The target is a STAS domain-containing protein from Desulfobacter.

Target sequence: MDIHIDECSNALVISVAGKIDASNSTEIEKEIAASTATVQKIVILDLQGLEYMSSAGLRVVLISAKNLKAKKQDLLISGLQGPVKDVFELSGFYSIFKIFPTLEEALNSIGS

Starting nanobody, numbered sequentially along the chain: EVQLVESGGGLVQAGGSLRLSCVASGIIIDDHLLAWYRQPPGNERDWVATILDDATLYADSVKGRFTVSRDNAKNTLYLQMNSLEPEDTATYYCWDLGYDIWGQGTLVTVSS

This is the structural model for those sequences.
């Protein structure tokens, strides 16, 4: 599991690659909270490199979105593929989050 | 053997209420992502509600009227449906992400 943070002019991009499950979800949650704590930008969670996500991983997404909403910040999601995309669809996440096929499309949505 | 069994459907007048149950057997659902779907006659299944731990998500069409909950001691998922409308007529299914299984469904008919 790799996490990379890249601050762009109008967004904070958090990229997670590999797998998110119960063994690492708490650490990923803390990293997201730490990286977003002092930044007042739109946050993009880029999951293009993610191969697997359990319910523990979906819990992290929900908690992170709730915490950002309390700060009046949006969470965007990009790059869902394969089984991870299926899990987001079946869980109802497409109905409540702004989800983009690619990071570039998510960034473009902000630039206007 | 892993099973989900829905019950509590029936005929109800518009404005009425029903509580659906989904009893799980062969698994413990405590930390699972669980969802309710519905399939109106002649239509595809539509997402209704999701529960994961304390987090609940609702389709816009049911917000404020439906409440999803679970009783871990009874290994049961619930859907409390209030202020029912004829458009809520459907077969209601529960779904468990962890095992990727569906129940058989319970029919709800709302008459005008």
């Amino acid at each position: 599991m790799d996490i990379h943070i890249d601050e762009c002019s109008n967004a904070l991009v958090i990229s997670v690659a590999g797998k998110i499950d119960a063994s690492n979800s708490t650490e990923i949650e803390k990293e997201i909270a730490a990286s977003t704590a002092t930044v007042q930008k739109i946050v993009i969670l880029d999951l293009q490199g993610l191969e697997y996500m359990s319910s523990a991983g979906l819990r992290v997404v929900l908690i992170s979105a709730k915490n950002l909403k309390a700060k009046k910040q949006d969470l965007l999601i990009s790059g869902l593929q394969g089984p991870v995309k299926d899990v987001f669809e079946l869980s109802g996440f497409y109905s409540i989050f702004k989800i983009f096929p690619t990071l570039e499309e998510a960034l473009n949505s902000i630039g206007s | 053997e892993v099973q989900l069994v829905e019950s509590g459907g029936g005929l109800v007048q518009a404005g009425g209420s029903l509580r659906l149950s989904c009893v799980a057997s062969g698994i413990i659902i405590d930390d699972h992502l669980l969802a309710w779907y519905r399939q109106p006659p002649g239509n595809e299944r539509d997402w209704v509600a999701t529960i994961l731990d304390d987090a609940t998500l609702y389709a816009d069409s049911v917000k404020g009227r439906f409440t999803v909950s679970r009783d871990n001691a009874k290994n049961t998922l619930y859907l409390q449906m209030n202020s029912l409308e004829p458009e809520d007529t459907a077969t209601y299914y529960c779904w468990d992400l962890g095992y990727d299984i569906w129940g058989q469904g319970t029919l709800v008919t709302v008459s005008s």

All structures and binding outcomes described here are computational predictions rather than measurements.

## Mutant 1: D31N, L33S, W95F

The first mutant changes three residues of the starting nanobody. In CDR1, D31 grazes target S55 and R59, while L33 packs against target L58 and S91. In CDR3, W95 rests on target L90.

Together, the substitutions are predicted to diminish binding, so the starting design remains the parent, the best design so far and the basis of the next mutant. N31 makes no lasting contact, S33 trades its packing for a hydrogen bond to target S55, and F95 still meets target L90. Binder D53 also loses its salt bridge to target R59, and binder D54 takes it up. Reduced nonpolar coverage at positions 33 and 95 is a plausible cause, although the three effects cannot be separated.

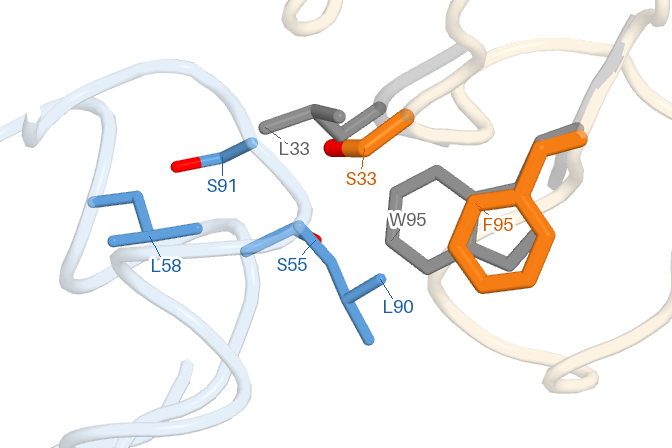
L33S and W95F near target S55, L58, L90 and S91, with old side chains in gray, new ones in orange and target residues in blue. The close-ups each come from a single predicted structure, whose polar contacts are dashed; the discussion ignores those that don't recur across predictions.

## Mutant 2: W95H

Here the only change is to W95, the CDR3 tryptophan lying against target L90.

This substitution is predicted to be strongly deleterious, and the mutant has no reliable bound structure. Histidine is aromatic, but it is smaller and much more polar than tryptophan. The likely lesson is that a ring alone is insufficient here, and that the target's leucine calls for a broad hydrophobic surface.

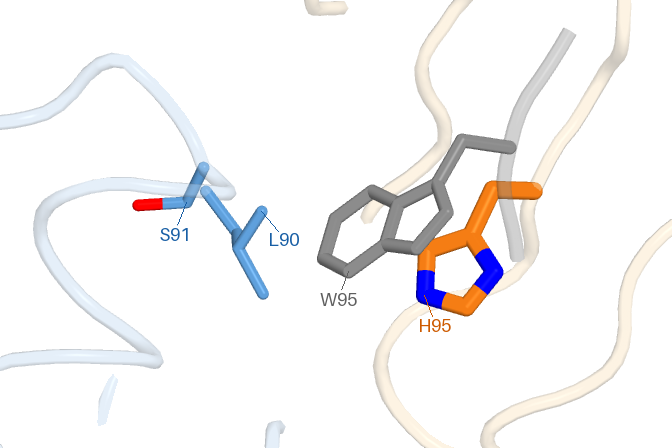
W95H with target L90 and S91.

## Mutant 3: D31G, L57F, L97A

This mutant alters every CDR. D31 lies at the margin of target S55 and R59, L57 of CDR2 sits on a hydrophobic patch formed by target L62, F93 and I96, and L97 of CDR3 contacts target S55 and V87.

The combination is predicted to be deleterious. G31 makes a backbone hydrogen bond to target R59, and F57 keeps target L62 and I96 but misses F93. A97 only brushes target S55 and no longer reaches V87. Shortening residue 97 probably leaves a gap, though the other substitutions may share the cost.

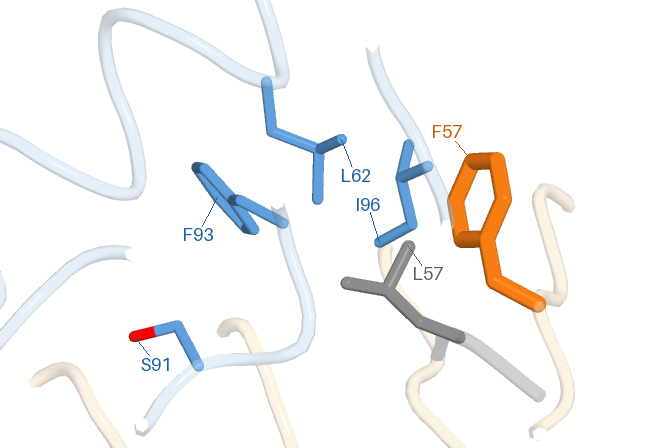
L57F with target L62, S91, F93 and I96.

## Mutant 4: L33F, D53S, L97V

In the parent, L33 covers target L58 and S91, D53 of CDR2 forms a salt bridge with target R59, and L97 lies against target S55 and V87.

These changes are predicted to diminish binding sharply. With no dependable model of the complex, any explanation rests on chemistry alone: phenylalanine may crowd position 33, serine gives up the charge pair, and valine has less reach than leucine.

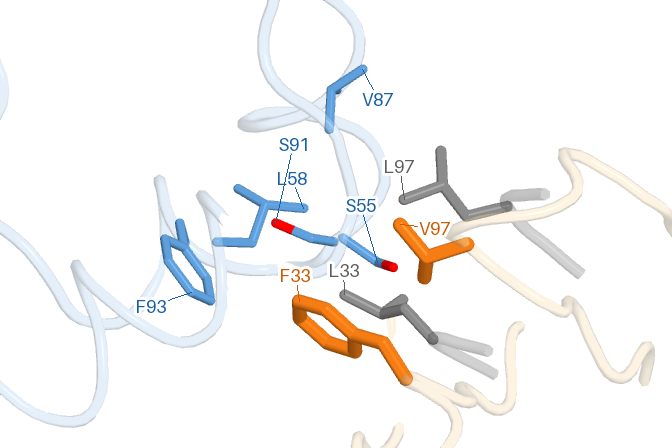
L33F and L97V with target S55, L58, V87, S91 and F93.

## Mutant 5: D31E, L52F, L57I

The peripheral D31 is lengthened, and two CDR2 leucines are replaced. L52 nestles against L58, R59 and L62 of a target helix, and L57 contacts target L62, F93 and I96.

The mutant is predicted to be highly deleterious, and its placement on the target is uncertain. Both leucines give way to other hydrophobic residues, so shape may matter as much as hydrophobicity. Phenylalanine adds bulk, while isoleucine branches closer to the backbone.

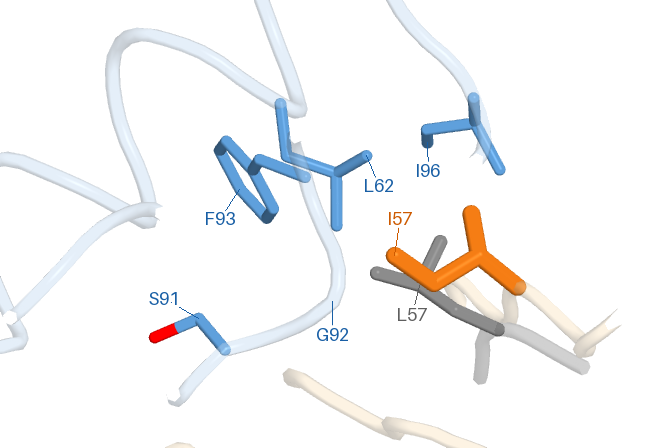
L57I with target L62, S91, G92, F93 and I96.

## Mutant 6: L52T, A55W, W95R

Two substitutions fall on packed residues, L52 against target L58, R59 and L62, and W95 against target L90. The third enlarges A55 of CDR2, which just reaches target L62.

Binding is predicted to diminish greatly, and no convincing complex emerges. A polar residue at position 95 could be enough to explain this, as W95H suggests. The mutant therefore says little about threonine at 52 or tryptophan at 55.

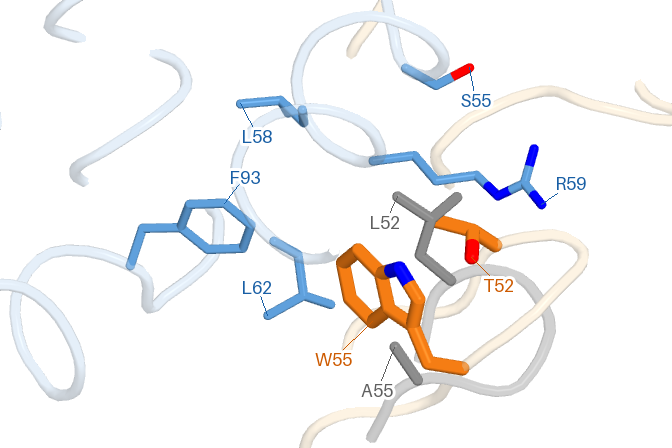
L52T and A55W with target S55, L58, R59, L62 and F93.

## Mutant 7: D53Y

D53 both packs against target R59 and pairs with its charge. This mutant replaces it with an uncharged aromatic residue.

D53Y is predicted to boost binding, and the mutant becomes the parent. Y53 keeps the packing without the salt bridge, and binder D31 gains a backbone hydrogen bond to target S55. An exposed salt bridge is often worth little because water competes for both charges. A tyrosine ring can instead lie along the arginine side chain and interact with its cation, which may be the better arrangement here.

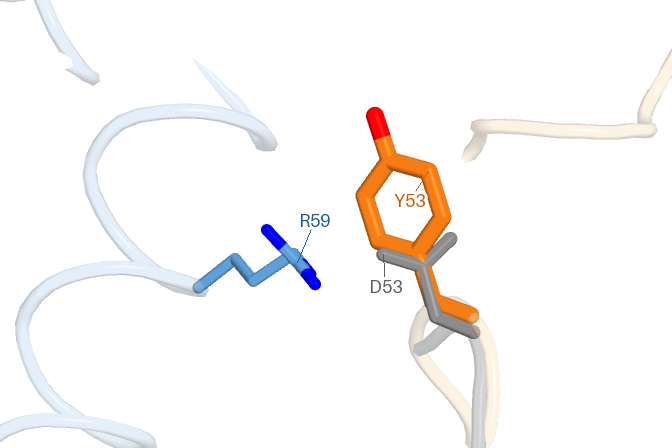
D53Y with target R59.

## Mutant 8: L97K, G98E

Two neighboring CDR3 residues become charged. L97 contacts target S55 and V87, whereas G98 has no persistent contact.

The pair is predicted to be strongly beneficial and is carried forward with Y53. K97 packs against target S54, L58 and V87 and hydrogen bonds to the backbone of target M53. E98 lies against target S55 and hydrogen bonds to both its side chain and its backbone. Elsewhere, binder L33 replaces D31 in making a backbone hydrogen bond to target S55, and framework W102 meets target L90.

Lysine's long hydrocarbon stem can apparently do the work of leucine while its amine reaches the target loop. Glutamate suits the start of a helix, where S55 lies and where backbone NH groups lack partners. Either substitution, or both, could account for the gain.

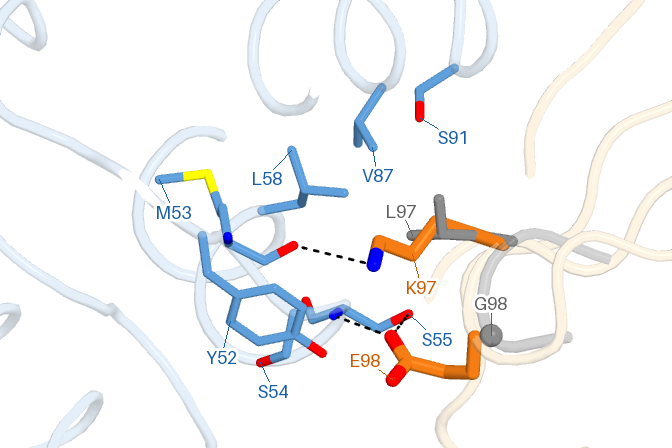
L97K and G98E with target Y52, M53, S54, S55, L58, V87 and S91.

## Mutant 9: H32K

H32 of CDR1 makes only a glancing contact with target S55.

Lysine here is predicted to diminish binding, and the parent is retained. K32 finds no steady partner on the target, and binder E98 loses its packing against target S55. The histidine may help position its neighbors, or the new positive charge may draw E98 away.

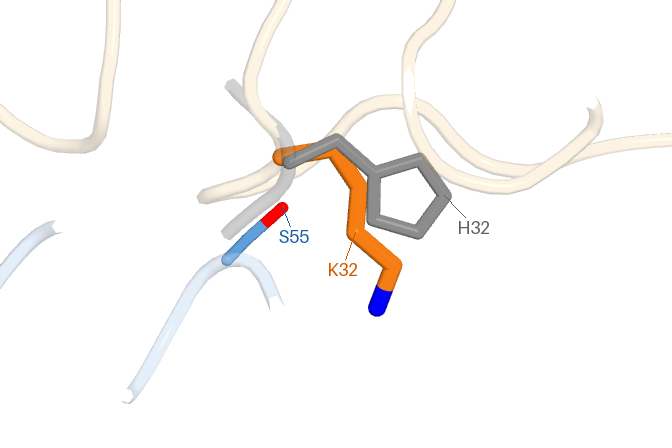
H32K with target S55.

## Mutant 10: D54E, A55F, L57F

All three substitutions lie in CDR2. D54 has no stable contact in the parent, A55 grazes target L62, and L57 sits on target L62, F93 and I96.

This set is predicted to be beneficial, and all three enter the new parent. E54 forms a salt bridge with target R59, so the arginine now has an acidic partner as well as the ring of Y53. F55 extends along the target helix over L62, I63 and K66. F57 keeps the leucine's contacts and adds target G92, while framework W47 loses touch with target I96. The likely benefit is that longer side chains reach previously unused surface, though this mutant cannot show which matters most.

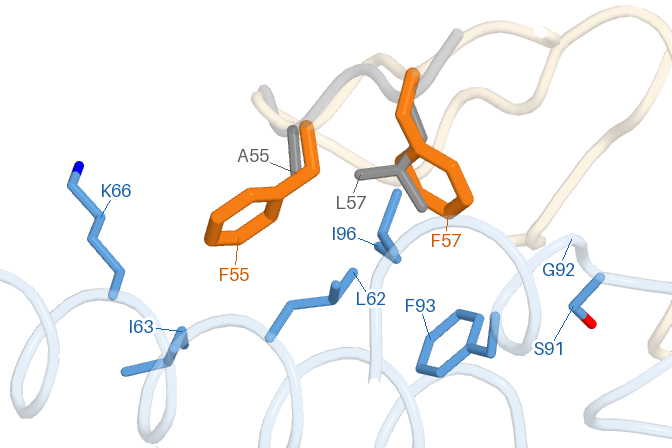
L57F and A55F with target L62, I63, K66, S91, G92, F93 and I96.

## Mutant 11: Y53R, W95P

These substitutions remove two aromatic residues, Y53 beside target R59 and W95 over target L90.

They are predicted to diminish binding severely. R53 still packs against target R59 but brings two positive charges together, and P95 makes no sustained contact. Charge repulsion and the lost tryptophan surface probably both contribute, and proline may also distort the strand leading into CDR3.

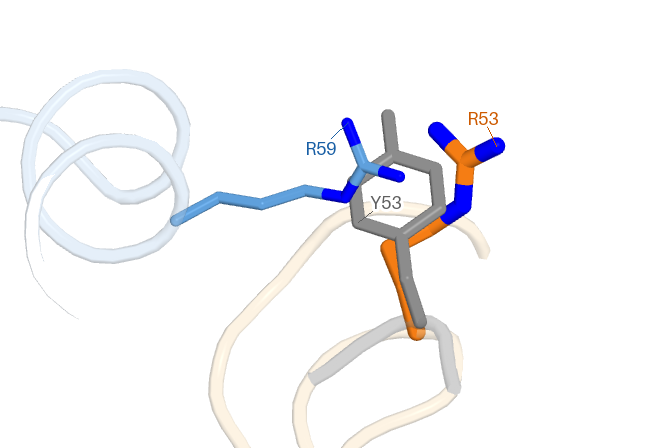
Y53R with target R59.

## Mutant 12: Y53E, W95A, K97E

Y53 and W95 cover target R59 and L90, respectively. K97 bonds to the backbone of target M53 and packs against target S54, L58 and V87.

The triple substitution is predicted to be very deleterious, leaving no trustworthy binding geometry. Glutamate at 53 could in principle pair with target R59, but alanine at 95 removes nearly all of a hydrophobic side chain. Glutamate at 97 also cannot donate a hydrogen bond to a backbone carbonyl as lysine can.

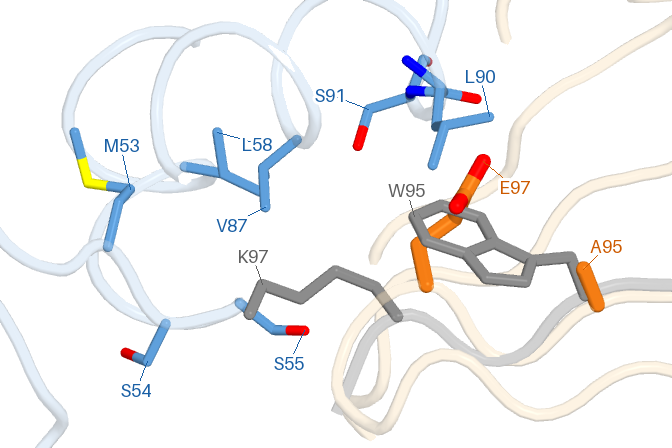
K97E and W95A, overlaid on the parent's pose, with target M53, S54, S55, L58, V87, L90 and S91.

## Mutant 13: F57L

This mutant restores the original leucine in place of F57, which contacts target L62, G92, F93 and I96.

The reversion is predicted to be neutral, and the parent keeps F57. L57 covers the same patch apart from target G92, and binder W47 regains target I96. Either side chain evidently serves here, which suggests that the gain in mutant 10 comes from D54E, A55F or both.

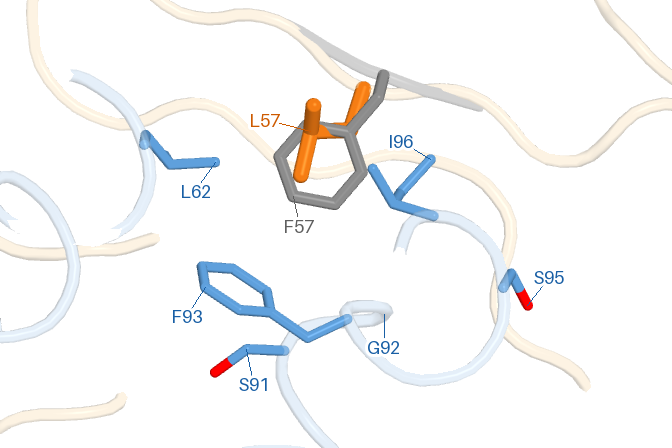
F57L with target L62, S91, G92, F93, S95 and I96.

## Mutant 14: L33F, Y53L

L33 packs against target L58 and S91 and makes a backbone hydrogen bond to target S55. Y53 lies along target R59.

Exchanging their side chain types is predicted to be strongly deleterious. F33 keeps the packing and adds target F93, but its backbone hydrogen bond disappears. L53 still touches target R59. Binder E98, although unchanged, loses its packing on target S54 and S55 and its bond to the S55 backbone. The larger residue at 33 may displace this polar network, and leucine at 53 offers the arginine no ring.

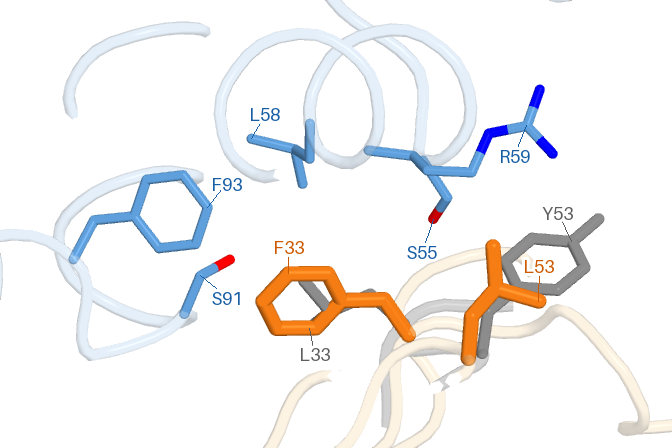
L33F and Y53L with target S55, L58, R59, S91 and F93.

## Mutant 15: L52V, E98R

In the current parent, L52 contacts target S55, L58, R59 and L62. E98 packs against target S54 and S55 and hydrogen bonds to the latter.

A large drop in binding is predicted. V52 only skims target S55, L62 and F93, and R98 has no stable contact. Binder L33 also loses target L58 and its hydrogen bond to target S55. Valine seems too short to fill the leucine's place, and arginine is poorly matched to backbone NH groups at the start of a helix.

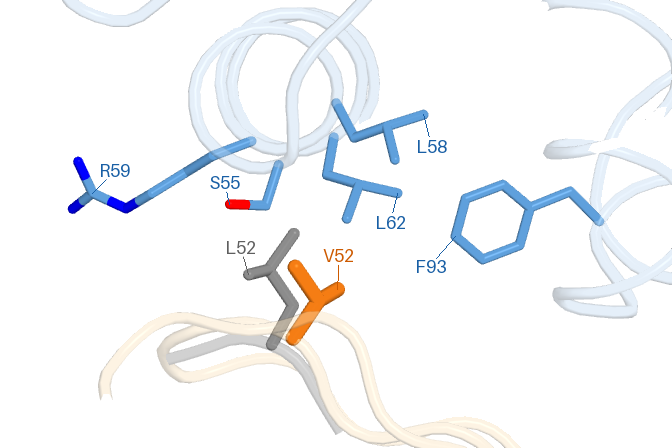
L52V with target S55, L58, R59, L62 and F93.

## Mutant 16: L33I, Y53F, F57E

L33, which contacts target S55, L58 and S91, becomes its isomer. Y53, beside target R59, loses its hydroxyl. F57, on target L62, G92, F93 and I96, becomes acidic.

This mutant is predicted to diminish binding greatly. I33 and F53 preserve their predecessors' contacts, whereas E57 retains only target F93 and I96. Framework Y37 also loses its packing on target L90. Placing a charge on a hydrophobic patch is the most likely cause, although the two conservative substitutions are not tested alone.

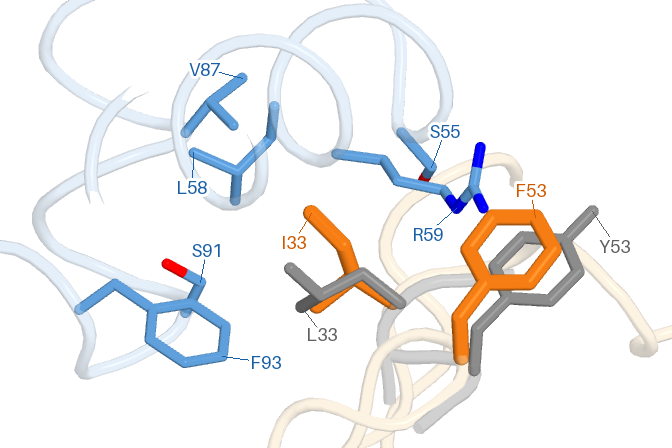
L33I and Y53F with target S55, L58, R59, V87, S91 and F93.

## The final design

The best design is mutant 10, which carries D53Y, D54E, A55F, L57F, L97K and G98E. It is predicted to bind much better than the starting nanobody, and its interface is modelled with confidence.

Final sequence: EVQLVESGGGLVQAGGSLRLSCVASGIIIDDHLLAWYRQPPGNERDWVATILYEFTFYADSVKGRFTVSRDNAKNTLYLQMNSLEPEDTATYYCWDKEYDIWGQGTLVTVSS

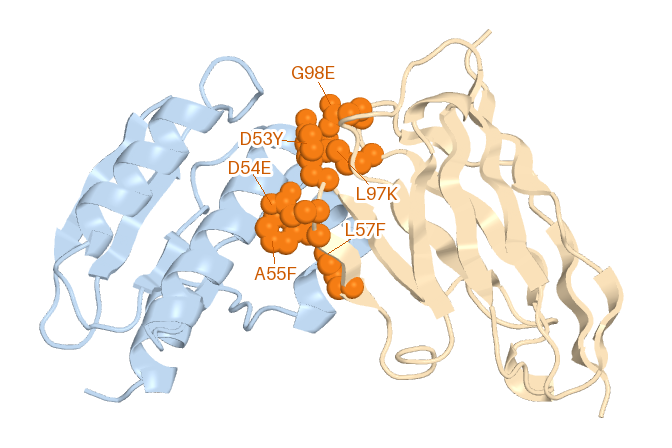
The final complex, with the target in pale blue, the nanobody in pale orange and side chains that differ from the start as orange spheres.

The predictions favor a binder that covers the target's hydrophobic helical surface with well-fitted side chains. These include tryptophan at binder position 95 over target L90, leucines at 33 and 52 around target L58, and either leucine or phenylalanine at 57 against target L62, F93 and I96. Phenylalanine at 55 extends this cover toward target I63 and K66. Binder Y37 and T50, never varied, hydrogen bond to the backbone of target L90 and S91, while W47 and W102 add framework packing.

Around this core, the predictions favor tyrosine at 53 with glutamate at 54 for target R59, and lysine at 97 with glutamate at 98 for the loop and helix start at target M53 to S55.

The clearest substitutions to avoid are histidine at 95 and lysine at 32, each predicted to be deleterious alone. Evidence from combined substitutions also argues against other small or polar residues at 95, changing the size of the leucines at 33 and 52, shortening residue 97, placing a charge at 57 or a positive charge beside target R59, and reversing the charges at 97 and 98.